Engineer: The target is a DUF721 domain-containing protein from Hydrogenophaga sp.: MAVPRTPGCFSLQEAVGAAPALAQLRERADASRRCLELVRPMLPPGLRQQVLAGPIGDGEWCLLVSHAAAAAKLRQLVPAMCDALHANGAQVSAIRIKVQTVGR

The starting design is a 90-residue minibinder: MSAEEIRRNALEYIDDPNFDPEEDLGEELRALKREIEEGPKIAGFSIEDLEMMAEFYARVGERVPEYRADAEAVVRALRRAIARRRRAAQ

Folding the sequences together gives this model.
């Protein structure tokens, strides 16, 4: 009687096979963080620590804020932020501002 | 970048034929009005920042008539906040 040859499914091969996807996610997260650091000095001092780097891909970059007033100020800065990112070689054609409210 | 340049670029952004307001613009405008009236969320904004925001949202109301009432309410709240700050600075 033959017993299955691979009783443990979490092989090193499966972990290695998942590494490219994890590397791509890390690379995108790092790219988003770099974009945030490029634009952070442009923000009013009170807002610099209130923005979080969001998803990036397909030329679109998402910035996350905690409240509507922060979003409102950032929306005015979108053209300037795009220009700064372009001047530093980032391939960002659109910036989206999203409000993340606690408890929703 | 100068405040005037930021202001001009922001208005050109709204005037762009491809300007596409956020799906939740109305809800955001109402939340913004509340935050302006409460105060703490705009404590870090200068009078110049508030003036630029007022001009920006007045233009948004002109571009997207569906949200004009909400945008005008935001502008009035900003003008009141500006007036309060100018009095406090005297």

What is the site like?

Analyst: It centres on the target's helical stretch from A68 to D83, with H67 at one end and a strand alongside. Small alanines and P79 offer nonpolar surface, while K73 and R75 offer positive charge. The structures and outcomes here are all model predictions, so experiments might show something different.

Engineer: The first round is A10→W/Y13→L. In the binder's first helix, A10 touches the target's Q76 and Y13 rests on P79. How does the variant compare with the start?

Analyst: It is predicted to bind far worse, and has no reliable placement on the target. Tryptophan may crowd Q76, or leucine may cover proline less well than an aromatic ring does.

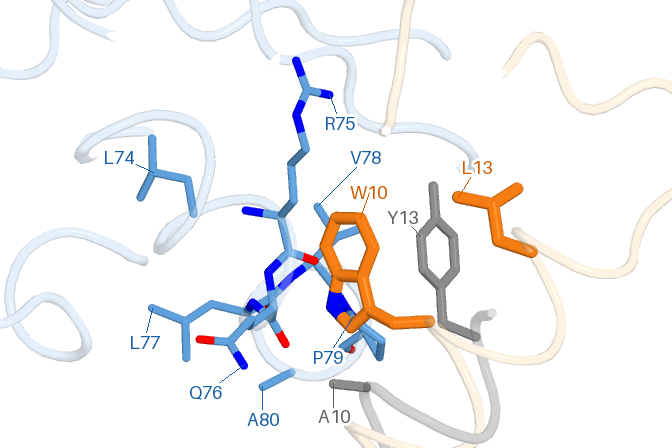
A10→W/Y13→L laid onto the earlier pose near target Q76 and P79, with old side chains gray, new ones orange and target residues blue. Here and below, any dashes link polar atoms that lie close in one sampled model; the discussion ignores those that don't recur across predictions.

Engineer: Binder loop residue I42 only grazes the target's A69. If I introduce I42→M, does binding go down?

Analyst: Yes, predicted binding drops sharply. Methionine also grazes A69, and the binder's F56 loses contact with target R75. Those small shifts don't explain so large a fall.

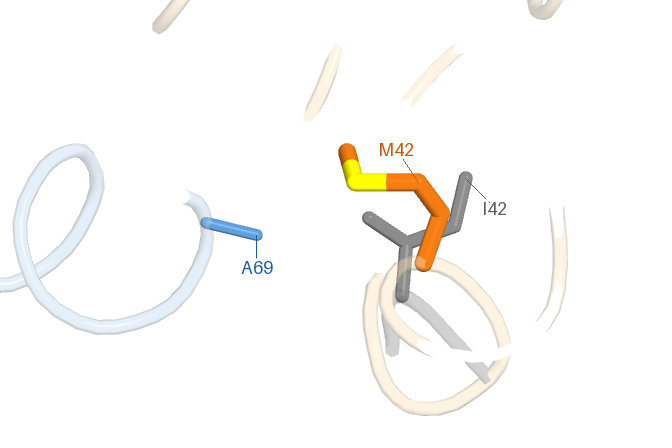
I42→M beside target A69.

Engineer: E28, in the binder's third helix, forms a salt bridge with target R75, while loop residue G44 has no lasting target contact. Does E28→A/G44→S make it stick better?

Analyst: No, predicted binding is much worse, with no dependable pose. Alanine cannot pair with arginine, and serine may restrict a loop that needs glycine's flexibility. Either could be responsible.

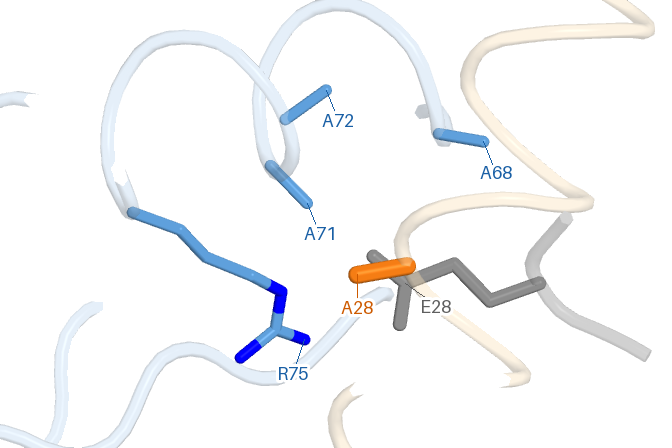
E28→A laid onto the earlier pose near target A72 and R75.

Engineer: In the binder's loop, K41 lies against target H67, next to I42 at A69. With K41→A/I42→V, would it hold on more firmly?

Analyst: No, less firmly, the model says. Alanine still meets H67 and valine still brushes A69, so the contacts give no clear reason. The starting design remains the best so far.

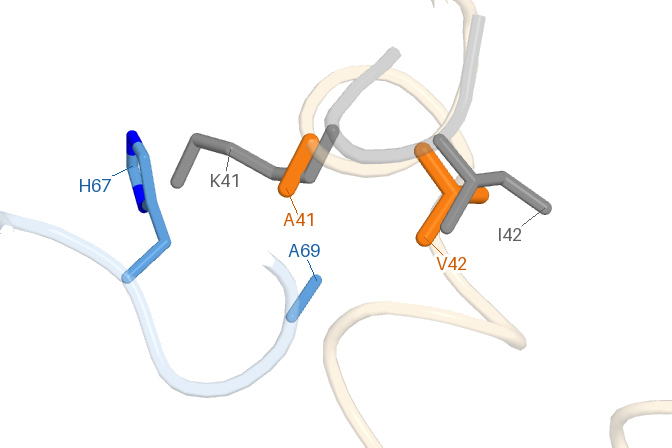
K41→A/I42→V beside target H67 and A69.

Engineer: N9, in the binder's first helix, touches target P79, and E28 pairs with R75. What would you expect from N9→Q/E28→D?

Analyst: Stronger predicted binding, making this the best design so far. Q9 keeps P79 and adds a hydrogen bond to target D83, plausibly through its longer reach. D28 keeps the salt bridge. Elsewhere, binder Y13 gains V78, and the backbones of binder N18 and D24 hydrogen-bond to R96 and R75 respectively, though F56 leaves R75. Both replacements carry forward, and their shares of the gain can't be separated.

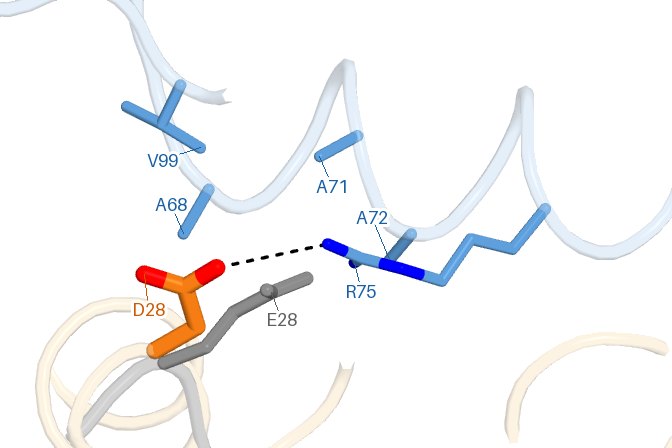
E28→D near target R75 and V99.

Engineer: D24, in the binder's second helix, lies against target R75, bonds to it through the backbone, and forms salt bridges with R75 and R96. D28 also pairs with R75. How does D24→H/D28→E compare with the best design so far?

Analyst: It binds far worse in the prediction, and its position becomes uncertain. Glutamate at 28 paired with R75 in the starting design, so I suspect the loss of D24's negative charge between the arginines.

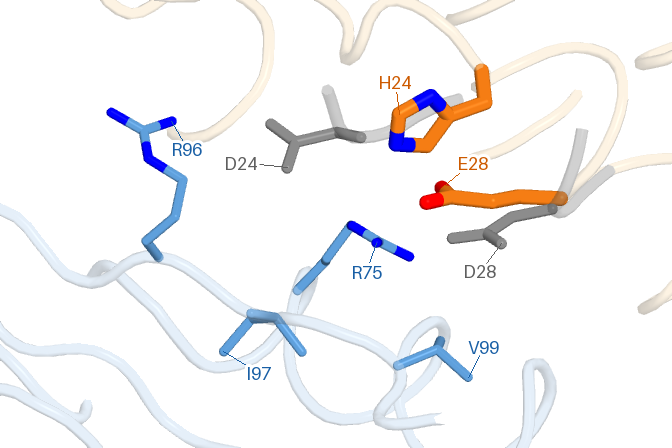
D24→H/D28→E laid onto the earlier pose near target R75 and R96.

Engineer: I6, in the binder's first helix, lightly brushes target Q76, L77 and A80. If I introduce I6→L along with D24→I at the arginines, does binding drop?

Analyst: Yes, steeply in the model, which finds no convincing pose. Isoleucine at 24 puts a nonpolar group beside positive charges. That seems a likelier cause than the mild change at 6.

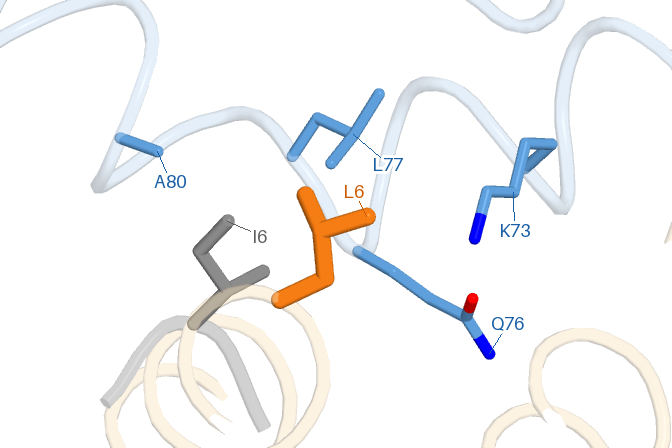
I6→L laid onto the earlier pose near target Q76, L77 and A80.

Engineer: Binder K41 touches target H67, while A81, in the fifth helix, makes no regular target contact. Does K41→N/A81→V improve the grip?

Analyst: Yes, predicted binding improves, and both replacements join the best design so far. N41 still touches H67, V81 stays off the interface, and binder M53 gains contact with target A72. The binder may settle slightly differently, but the contacts don't show which replacement helps.

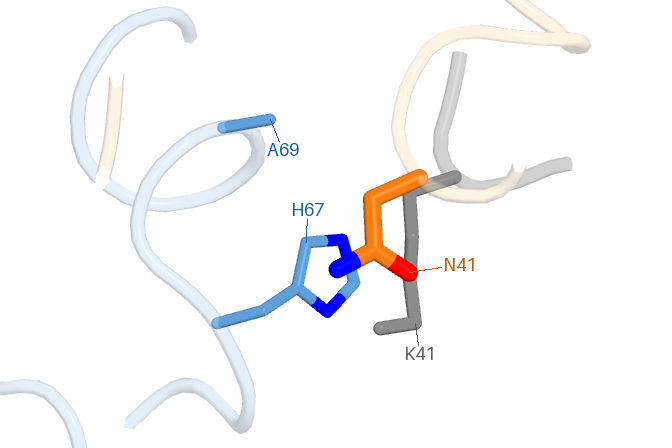
K41→N near target H67 and A69.

Engineer: Binder Y13 now covers target V78 and P79, and D28 pairs with R75. Would Y13→L/D28→W hold more firmly?

Analyst: No, far less firmly by prediction, and no trustworthy pose emerges. The variant gives up both an aromatic ring over a nonpolar patch and a salt bridge, and tryptophan's bulk may be hard to fit.

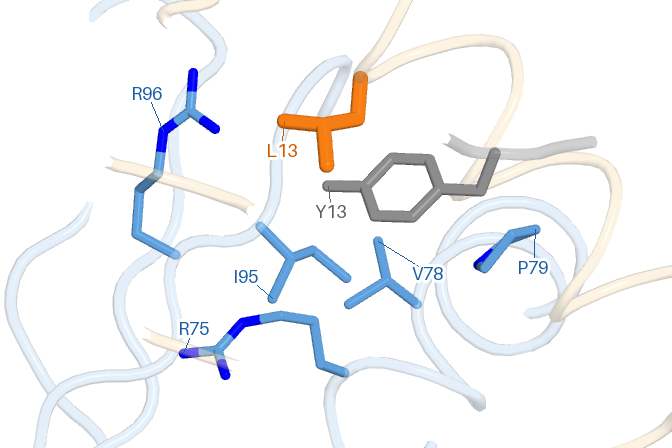
Y13→L laid onto the earlier pose near target V78 and P79.

Engineer: E35, in the binder's third helix, touches target H67 and A68 and hydrogen-bonds to the backbone of A68 and A69. What should Y13→F/E35→T do, with Y13 again the residue over V78 and P79?

Analyst: Weaken predicted binding greatly, leaving the pose unresolved. Glutamate suits the exposed backbone amides at the start of a helix, and threonine is probably too short to reach them. Phenylalanine keeps the ring, though losing the hydroxyl could matter too.

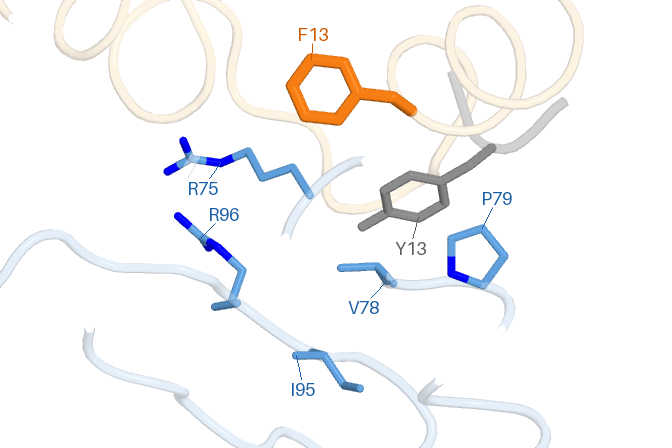
Y13→F near target V78, P79 and R96.

Engineer: Neither L25, in the binder's second helix, nor V60, in its fourth, consistently touches the target. How does L25→G/V60→I compare?

Analyst: It is predicted to bind worse. Both positions stay off the target. Binder F45, D49 and F56 gain packing with L47, K73 and R75 respectively, but N18 loses its contacts with target S93, A94 and R96. The effect is presumably indirect, through the binder's shape.

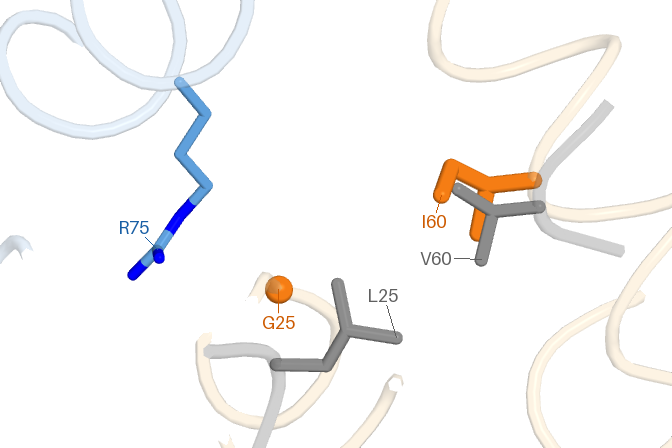
L25→G/V60→I with target R75.

Engineer: L32, in the binder's third helix, covers target A68, A69 and A72, and loop residue F45 touches A69. Does binding fall with L32→I/F45→M?

Analyst: Yes, the predicted fall is large, and the binder has no settled placement. Both replacements stay hydrophobic, so shape probably matters: isoleucine branches near the backbone, and methionine lacks a flat ring.

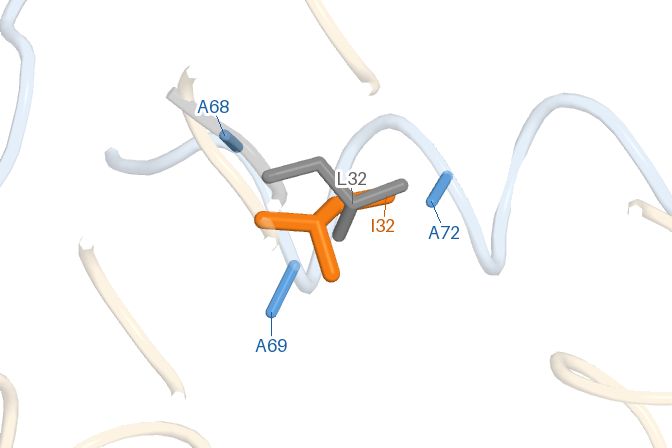
L32→I near target A68, A69 and A72.

Engineer: In the binder's fourth helix, D49 forms a salt bridge with target K73, and M52's backbone hydrogen-bonds to Q76. Does D49→M/M52→P stick better?

Analyst: No, modelled binding is worse. M49 touches target P44 and K73 and bonds to K73 through its backbone, but the salt bridge is gone. P52 keeps the Q76 bond. Binder F45 gains L47, while M53 loses A72 and E23 loses a backbone bond to K98. The missing charge or proline's strain on the helix could explain it.

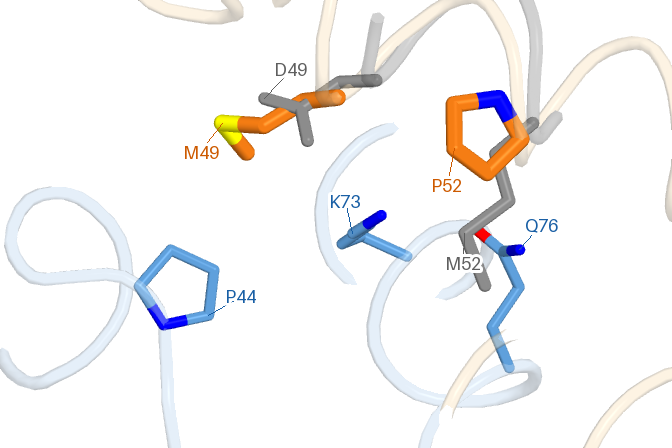
D49→M/M52→P near target P44, K73 and Q76.

Engineer: Would L25→G alone, at that position off the interface, give a firmer hold?

Analyst: No, the computed hold is weaker. Glycine makes no steady contact either. Binder D20 gains a salt bridge with R96 and F56 reaches R75, yet N18 again loses S93, A94 and R96. So this replacement suffices for that loss, and leucine probably supports the segment that presents N18.

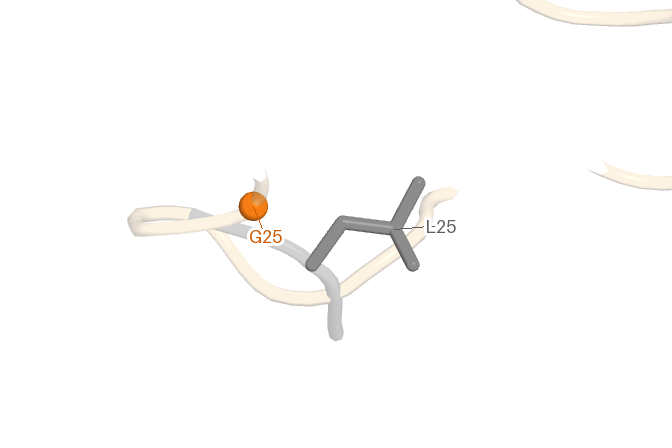
L25→G, with no target residue close enough to be drawn.

Engineer: What would you expect from L32→F, where the binder's leucine covers target A68, A69 and A72?

Analyst: Stronger predicted binding, so it becomes the best design so far. F32 covers the same alanines, whose small side chains probably leave room for a broad ring. Binder D24's packing and salt bridge with R75 show up as gains, and M53 reaches Q76, while E23 loses its backbone bond to K98. As a lone replacement, it earns the credit.

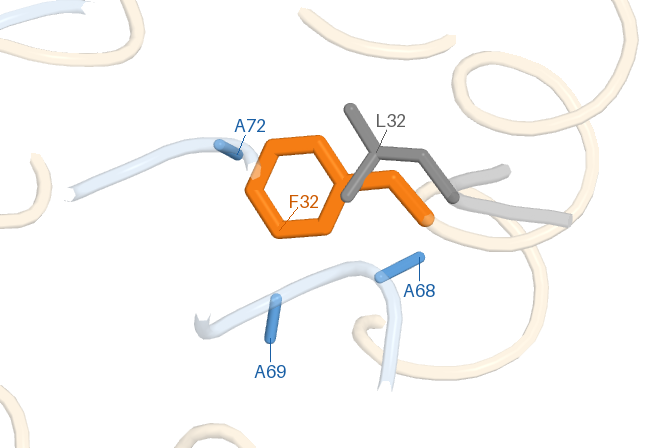
L32→F against target A68, A69 and A72.

Engineer: Binder D24 engages target R75 and R96, and A31, in the third helix, just skims A68. How does D24→E/A31→G compare?

Analyst: Its predicted binding is far worse. E24 only brushes R75, without the salt bridges, and G31 still skims A68. Binder N18 loses S93 and A94, and M53 loses Q76. Charge alone seems insufficient at 24, where aspartate's length may matter, though glycine could also loosen the helix.

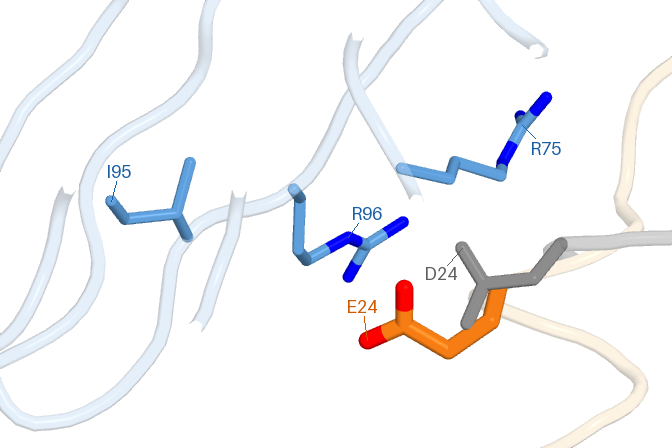
D24→E near target R75, I95 and R96.

Engineer: F56, in the binder's fourth helix, rests against target Q76. If I pair another change at the arginines with it, D24→Y/F56→Q, does binding go down?

Analyst: Yes, a long way in the model. Y24 keeps the packing and backbone bond with R75 but forms no salt bridges. Q56 still touches Q76 and adds a hydrogen bond. Binder I6 gains L77 and E23 gains R96, while Y13 loses V78 and N18 loses S93 and A94. The new contacts apparently can't offset losing the charge, the ring at 56, or both.

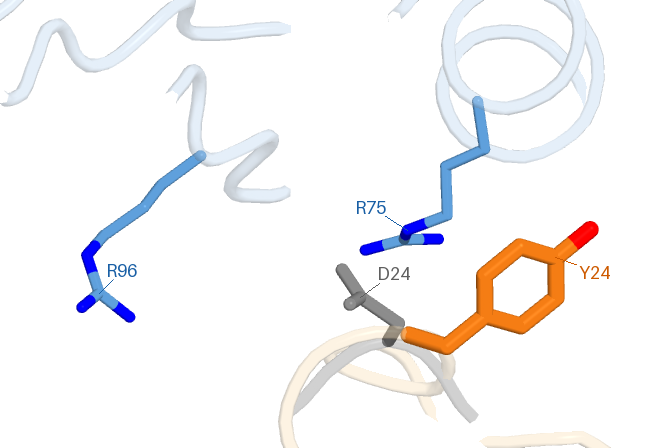
D24→Y near target R75 and R96.

Engineer: Which design is best overall?

Analyst: The one carrying N9→Q/E28→D/L32→F/K41→N/A81→V. It is predicted to bind far better than the start, with a confidently modelled interface.

Its sequence is: MSAEEIRRQALEYIDDPNFDPEEDLGEDLRAFKREIEEGPNIAGFSIEDLEMMAEFYARVGERVPEYRADAEAVVRALRRVIARRRRAAQ

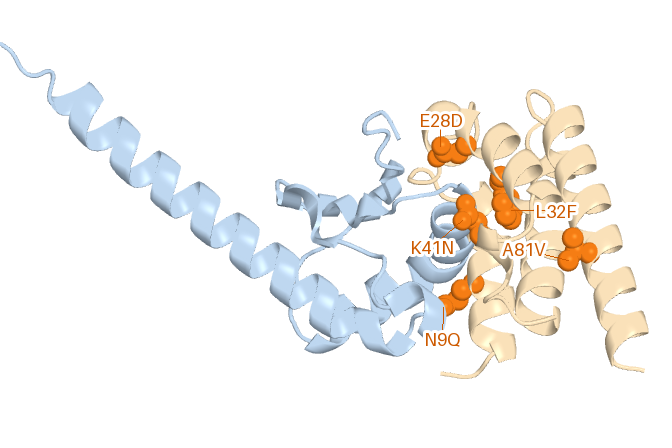
The final complex, with the target pale blue, the binder pale orange and side chains that differ from the start as orange spheres.

Engineer: What does this target want from a binder?

Analyst: The predictions favor acidic side chains facing its positive charges: binder D24 at R75 and R96, D28 at R75, D49 at K73 and E23 at K98. They favor aromatic rings over its nonpolar patches, with F32 on the alanines, Y13 on V78 and P79, and F45 at L47 and A69. Polar side chains with enough reach complete the interface, E35 to the backbone of A68 and A69 and Q9 to D83, along with N18 at the strand.

They argue against replacing D24, even with glutamate, removing the acid at 28, or putting glycine at 25. Apparently mild changes such as I42→M can also be costly. Most replacements came in pairs, so the clearest evidence for individual positions is for phenylalanine at 32, keeping leucine at 25 and avoiding methionine at 42.